# Notebook: a nanobody against a thiamine biosynthesis protein

## The starting design and how it sat

The target was a thiamine biosynthesis protein from *Propionibacterium freudenreichii*, possibly one domain of it. The binder was a nanobody. Residues are numbered sequentially along each chain.

Target sequence: MKVIINGEATQVDADTVAALVSQRTGRALAPDGTPADGGRLGLAVALNDEVVLRRNWHATPLTEGATIEIVTATQGG

Starting binder sequence: QVQLQESGGGLVQPGGSLRLSCAASGSIISNYVMGWYRQPPGKQREWVATIYRSGFAVYADSVKGRFAISRDNAKNTVYLQMNDLKPEDTAVYYCNAESPNGESWGQGTQVTVSS

Predicted complex (target, then binder):
Amino acid sequence: MKVIINGEATQVDADTVAALVSQRTGRALAPDGTPADGGRLGLAVALNDEVVLRRNWHATPLTEGATIEIVTATQGG
Amino acid sequence: QVQLQESGGGLVQPGGSLRLSCAASGSIISNYVMGWYRQPPGKQREWVATIYRSGFAVYADSVKGRFAISRDNAKNTVYLQMNDLKPEDTAVYYCNAESPNGESWGQGTQVTVSS
């Protein structure tokens, strides 16, 4: 599937927001979007200009040509 | 609505193996993110493993390297291979199917790891 991540055309083998984030970070995610290793993730995601809340990553589908913004959200921590 | 039925649970010794099956009906599992959860005695239900529609799988740290989730879309079935079982794996295991429209749960199958 081809998508646009942070403005860059990218071929991905992911079908949901959660799968994409997990593959890009190397972190397994529980269904609520939290890392299985108990650490912090510190990311925010927008899909087609709408924020996808972490708890919704799990089942939110990606589609061909989707626009995805992945940004660090680590201020004050 | 997808309907889920787990099977394959039972009593097994520590270090043993079991393979759980989750047969789906009423819909095809290729449309769903599938998962396994478990509820140990006296504890809250906890996530075990997820397999996405593409076949990408992730695991809780407590089972990583010992359990393997798989899906067979042609048989409309999800599996959980459980190896090197420990007493703390004792729980009722539930299959879950999730889509943007909601989720469905099986009724559960008991796994008991005891000597």

Every effect reported here rests on how a structure prediction model scored the interface; structures and outcomes alike were computed, not measured.

In the starting model, CDR2 did most of the work. Binder Y52 lay against target T16, A18 and A19, and binder F56 covered target A19, S22 and Q23. Between them, binder R53 packed on target D15 and also hydrogen-bonded to it through its backbone. Further along, binder V58 met target A28, while binder T50 and CDR1 residue V33 both touched target H58. CDR3 added E98 against target A59 and P100 against target P61. The framework contributed too: W47 rested on target L29, A30, P31 and A36, and Y37 on target P31.

## The CDR2 tip, facing target D15

**R53A** is written here, as all replacements are, with the old residue first. This first mutant exchanged the CDR2 arginine for alanine. R53A vs. the parent sequence (predicted binding): a large advantage to the parent sequence. The arginine had packed on target D15 and held it with a backbone hydrogen bond. With alanine, the model no longer placed the binder confidently, so no replacement contacts could be read. Losing a positively charged side chain beside an acidic residue may have contributed.

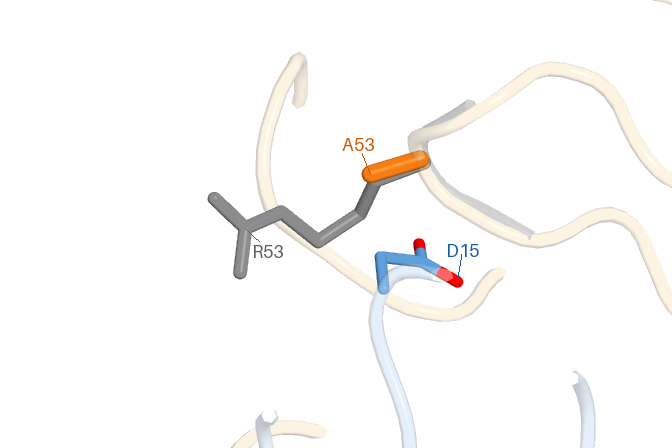
Close-up of R53A, with the old side chain in gray, the new one in orange and target residue D15 in blue. Dashes in these pictures mark polar contacts in a single prediction; the discussion ignores those that don't recur across predictions.

The next mutant put glycine at the same position, R53G. It bound the target far better, probably, according to the model, and G53 was carried forward into the parent sequence. The side-chain packing on target D15 was gone, but the backbone hydrogen bond from position 53 remained. Binder S54 added a second backbone hydrogen bond to D15, and binder V33 now reached target A59. Since alanine is also small, size alone cannot explain the result; glycine's extra backbone freedom is one possible reason.

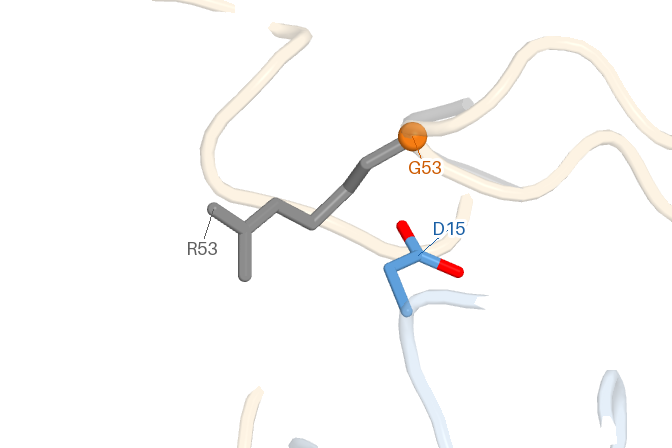
Close-up of R53G beside target residue D15.

A double mutant then combined G53R with E98G in CDR3. Carrying both, the binder was, in relation to the parent sequence, severely impaired in predicted binding. R53 regained its packing on target D15 and formed a salt bridge with it, while keeping the backbone hydrogen bond. At the other position, E98 had packed on target H58 and A59, whereas G98 only grazed A59. Binder V33 also lost A59. The salt bridge evidently did not make up for the rest, though the pair cannot show which replacement cost more.

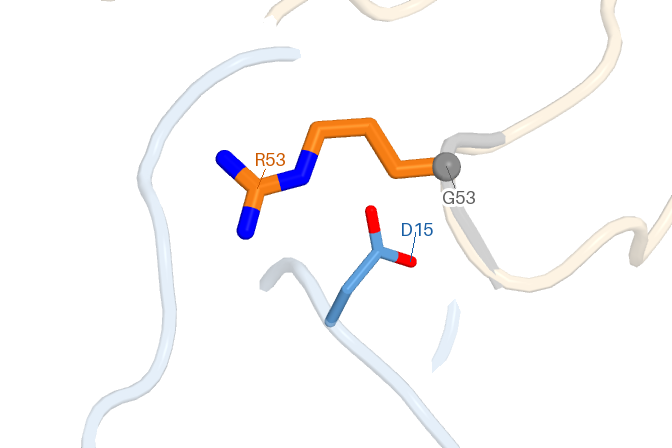
Close-up of G53R beside target residue D15.

## CDR2 and CDR3 around the target's A28, H58 and A59

The next mutant joined V58S in CDR2 to E98M in CDR3. V58S with E98M vs. the parent sequence (predicted binding): a large advantage to the parent sequence. V58 had packed on target A28, and E98 on target H58 and A59. The model gave no trustworthy placement for the double mutant, so neither new side chain could be assigned a contact. Serine is more polar than valine and methionine lacks glutamate's charge; either change could have hurt, and they were not separated here.

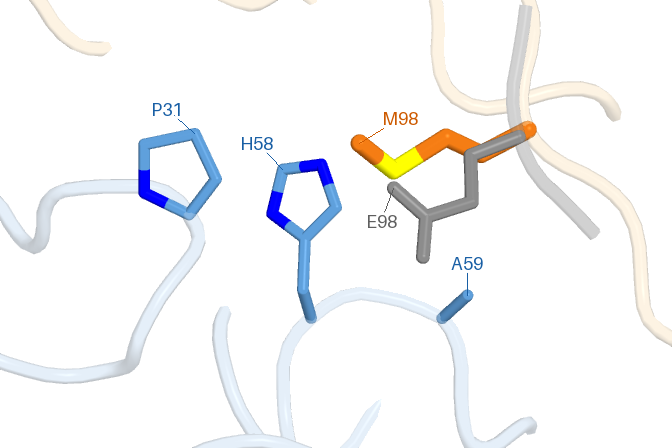
Close-up of E98M, laid onto the earlier design's pose, with target residues P31, H58 and A59.

Y52D replaced a CDR2 tyrosine with aspartate. This mutant bound the target far worse, probably, by the model's estimate. Y52 had spread over target T16, A18 and A19; with D52 the binder's position became uncertain. A small, charged side chain is a poor substitute for an aromatic ring over alanines, which may be the reason.

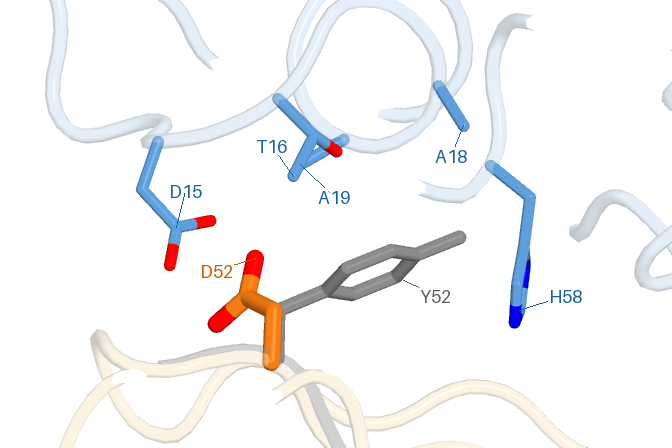
Close-up of Y52D, laid onto the earlier design's pose, with target residues D15, T16, A18, A19 and H58.

Another double mutant paired V33L in CDR1 with F56Y in CDR2. Carrying both, the binder was, in relation to the parent sequence, severely impaired in predicted binding. V33 had packed on target H58 and A59, and F56 on target A19, S22 and Q23. Neither set of contacts survived in a pose the model trusted. Leucine is bulkier than valine and tyrosine more polar than phenylalanine, but this mutant alone could not assign the blame.

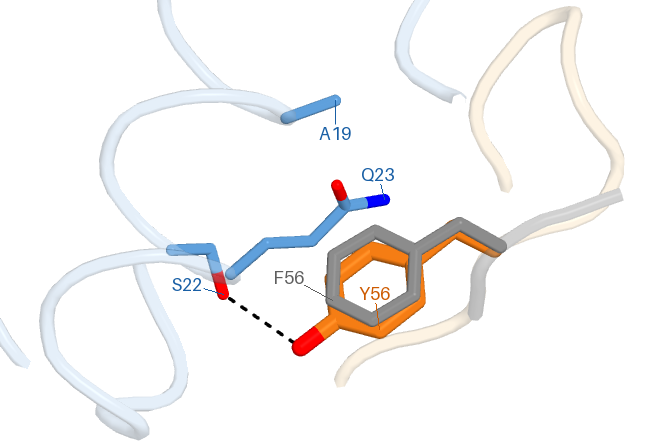
Close-up of F56Y with target residues A19, S22 and Q23.

S54D and Y59H, both in CDR2, came next. The pair vs. the parent sequence (predicted binding): a large advantage to the parent sequence. S54 had given target D15 a backbone hydrogen bond, and Y59 had made only marginal contact with target A28 and A36. The double mutant had no reliable placement. An aspartate near target D15 would bring two negative charges together, a plausible source of trouble, although the effect of H59 was not isolated.

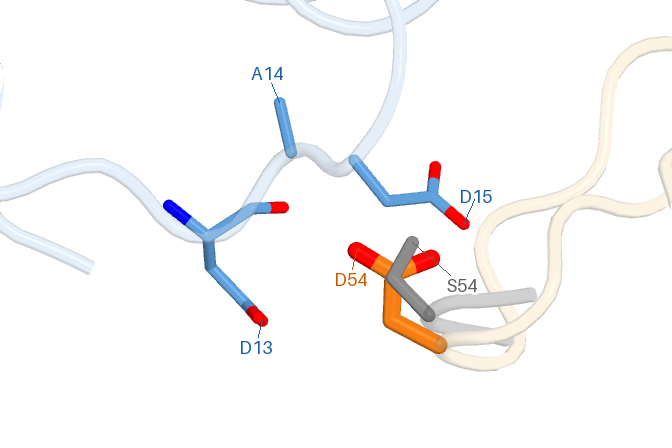
Close-up of S54D, laid onto the earlier design's pose, with target residues D13, A14 and D15.

## Side chains over H58 and the helix face

V33N placed a polar amide in CDR1. This mutant bound the target far worse, probably, as modelled. N33 still packed on target H58 and formed a hydrogen bond to its backbone, but the contact with target A59 was lost. Binder Y52 and E98 each gained a hydrogen bond to H58, and Y52 packed there too, while binder W47 let go of target A36. More hydrogen bonds did not mean a better prediction; the loss of nonpolar contact may have mattered more.

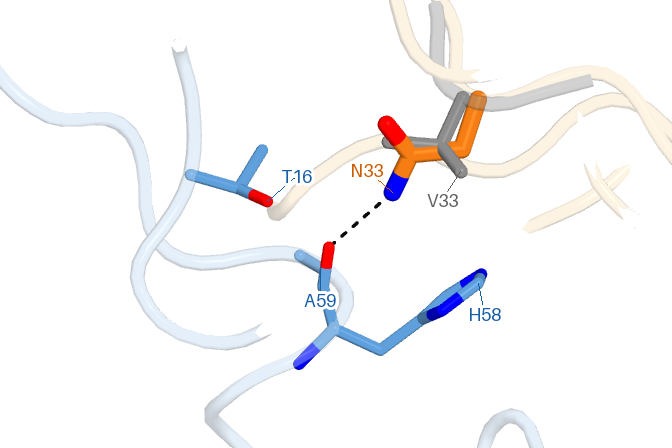
Close-up of V33N with target residues T16, H58 and A59.

F56W enlarged the aromatic side chain in CDR2. Carrying it, the binder was, in relation to the parent sequence, severely impaired in predicted binding. F56 had packed on target A19, S22 and Q23. With tryptophan the model lost confidence in the whole arrangement. The larger ring system may simply have been too big for this spot.

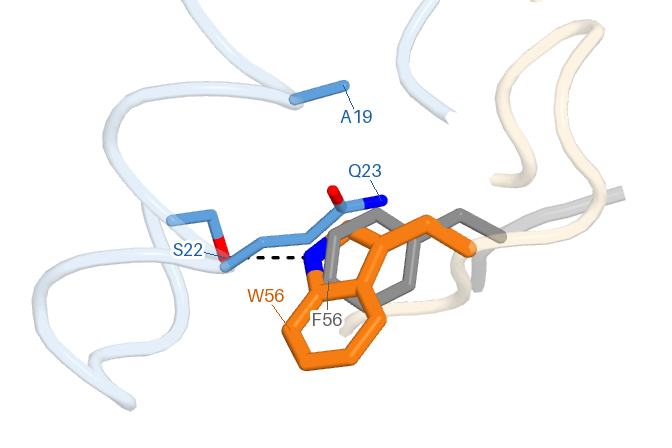
Close-up of F56W with target residues A19, S22 and Q23.

E98R reversed the charge in CDR3. E98R vs. the parent sequence (predicted binding): a large advantage to the parent sequence. E98 had packed on target H58 and A59, and no dependable contacts replaced these. Histidine can carry a positive charge, so an arginine beside H58 may be less welcome than a glutamate.

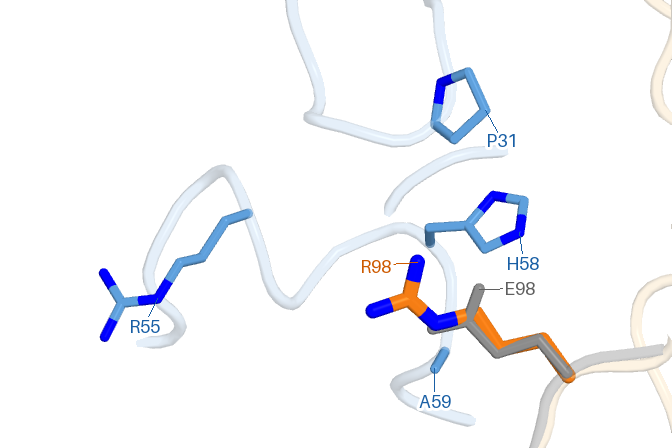
Close-up of E98R with target residues P31, R55, H58 and A59.

V33A trimmed the CDR1 side chain. This mutant bound the target far worse, probably, in the model's view. A33 kept target H58 but lost A59, and binder W47 again lost target A36. Binder Y52 gained both packing and a hydrogen bond at H58, which did not compensate. Alanine's smaller side chain offers less nonpolar surface than valine's, a likely part of the cost.

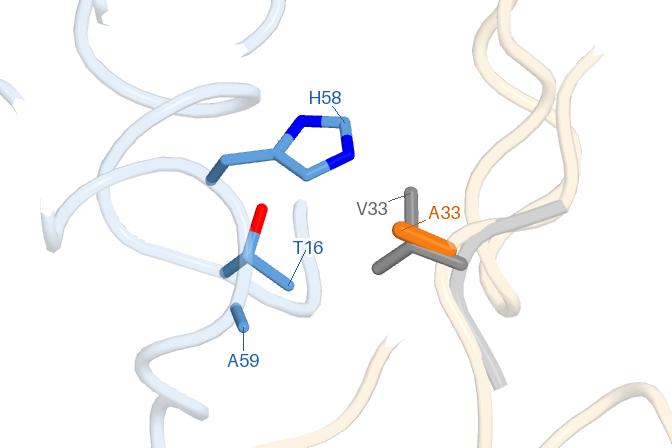
Close-up of V33A with target residues T16, H58 and A59.

## Along CDR2, from D15 to A28

G53R returned in a mutant that also carried F56Y. With both, the binder was, in relation to the parent sequence, clearly impaired in predicted binding. R53 kept the backbone hydrogen bond to target D15 and packed on it. Y56 held the old phenylalanine contacts with target A19, S22 and Q23 and added a hydrogen bond to S22. Binder V33, however, lost target A59. Since Y56 kept everything F56 had touched, the arginine looks the likelier burden, but the pair does not prove it.

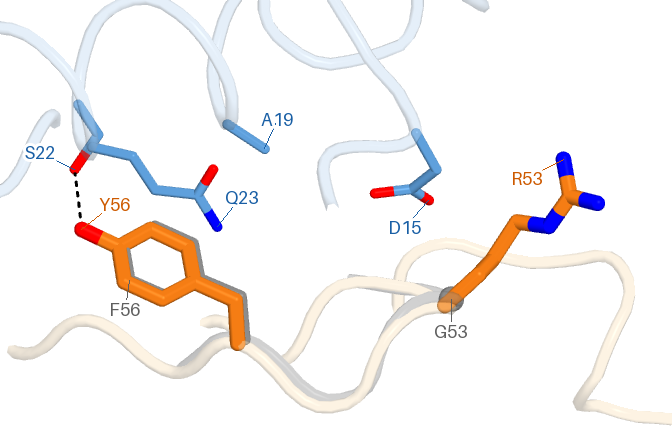
Close-up of F56Y and G53R with target residues D15, A19, S22 and Q23.

V58M lengthened a nonpolar CDR2 side chain. V58M vs. the parent sequence (predicted binding): a large advantage to the parent sequence. V58 had packed on target A28, and with methionine no confident placement remained. Methionine is also nonpolar, so the longer, more flexible side chain may be what fitted poorly.

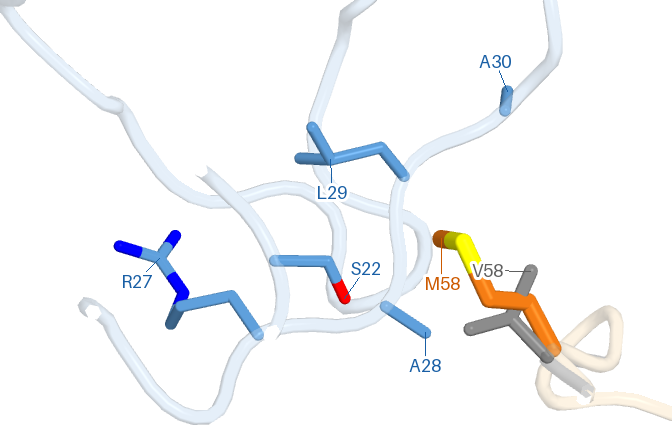
Close-up of V58M, laid onto the earlier design's pose, with target residues S22, R27, A28, L29 and A30.

F56Y was then combined with Y59F, also in CDR2. This mutant bound the target better, probably, by a plain margin in the model, and both Y56 and F59 joined G53 in the parent sequence. Y56 kept the packing on target A19, S22 and Q23 and gained a hydrogen bond to S22. F59 made the same marginal contact with target A28 and A36 as Y59 had. The new hydrogen bond is a reasonable explanation, but the two replacements were not tested apart.

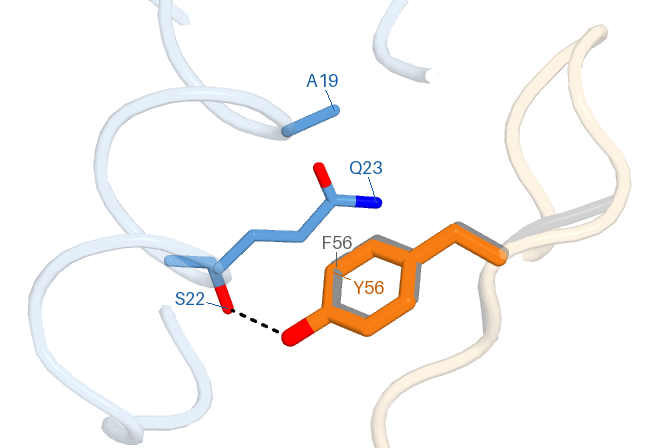
Close-up of F56Y with target residues A19, S22 and Q23.

Y52R exchanged the CDR2 tyrosine for arginine. Carrying it, the binder was, in relation to the parent sequence, severely impaired in predicted binding. Y52 now packed on target A18 and A19, and the model could not settle the arginine mutant there. As with aspartate, a charged side chain had replaced an aromatic one facing alanines, which probably suits this surface badly.

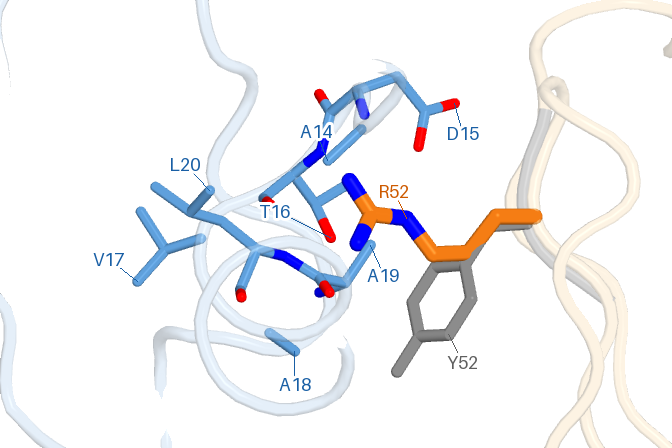
Close-up of Y52R, laid onto the earlier design's pose, with target residues A14, D15, T16, V17, A18, A19 and L20.

## CDR3 at H58, and CDR2 at the helix

E98Y brought an aromatic ring to CDR3. E98Y vs. the parent sequence (predicted binding): a large advantage to the parent sequence. Y98 kept target H58 and picked up target P31, but gave up A59. Binder Y52 also came to pack on H58. Tyrosine lacks glutamate's negative charge, which may be part of what was missed beside the histidine.

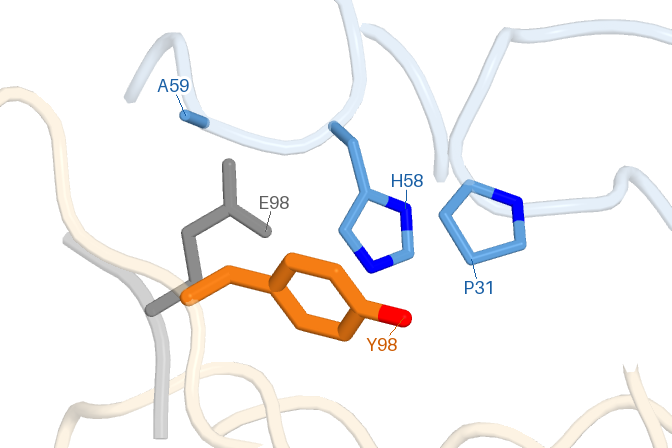
Close-up of E98Y with target residues P31, H58 and A59.

Y52A and Y56H changed two CDR2 aromatic residues together. This mutant bound the target far worse, probably, on the model's evidence. Y52 had packed on target A18 and A19; Y56 had packed on target A19, S22 and Q23 and hydrogen-bonded to S22. No confident pose retained either set. Alanine removes the ring at 52 and histidine offers a smaller one at 56, so aromatic surface was reduced at both, with the shares unknown.

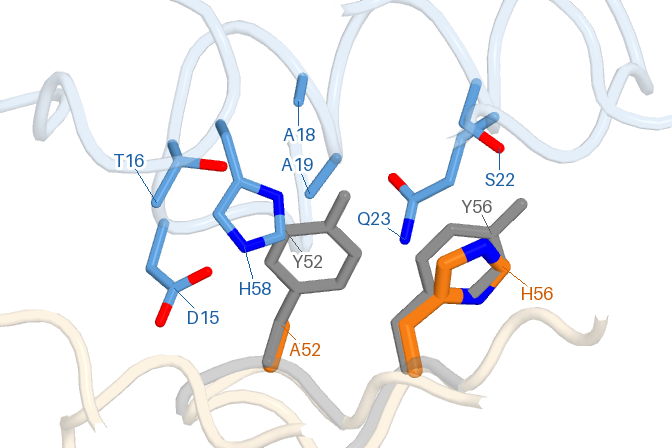
Close-up of Y56H and Y52A, laid onto the earlier design's pose, with target residues D15, T16, A18, A19, S22, Q23 and H58.

## The final design

The best design overall was the parent sequence carrying R53G, F56Y and Y59F. It was predicted to bind far better than the starting design, with a confidently modelled interface.

Final binder sequence: QVQLQESGGGLVQPGGSLRLSCAASGSIISNYVMGWYRQPPGKQREWVATIYGSGYAVFADSVKGRFAISRDNAKNTVYLQMNDLKPEDTAVYYCNAESPNGESWGQGTQVTVSS

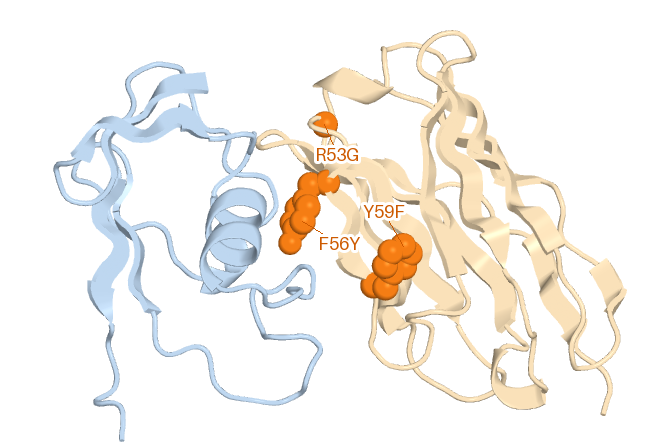
The whole final complex, with the target in pale blue, the binder in pale orange and the side chains that differ from the start as orange spheres.

## What this target wants from a binder

The predictions favor a CDR2 that lies along the target from D15 to A28. At 53, they favor glycine, with backbone hydrogen bonds from 53 and 54 holding target D15. Alanine failed there, and arginine fared worse in both pairs that restored it, even with a salt bridge. An acid at 54 looks risky, though it was tried only alongside Y59H.

Two aromatic residues carry the helix contacts. Position 52 should stay tyrosine over target A18 and A19; charged replacements were strongly disfavored. Position 56 suits phenylalanine or, in the best design, tyrosine, which can also hydrogen-bond to target S22; tryptophan is one to avoid. Tyrosine's benefit was seen only together with Y59F.

Around target A28, H58 and A59, the predictions favor keeping valine at 58 and 33. Methionine at 58 was too much of a change, and at 33 both alanine and asparagine lost A59. Position 98 favors glutamate: arginine and tyrosine each failed alone, and glycine and methionine failed in pairs.

Binder Y37, W47, T50 and P100 also touch the target, but none was varied, so their importance remains open. The broader lesson is to preserve close nonpolar and aromatic contact first, and not to expect an added hydrogen bond or salt bridge to repay its loss.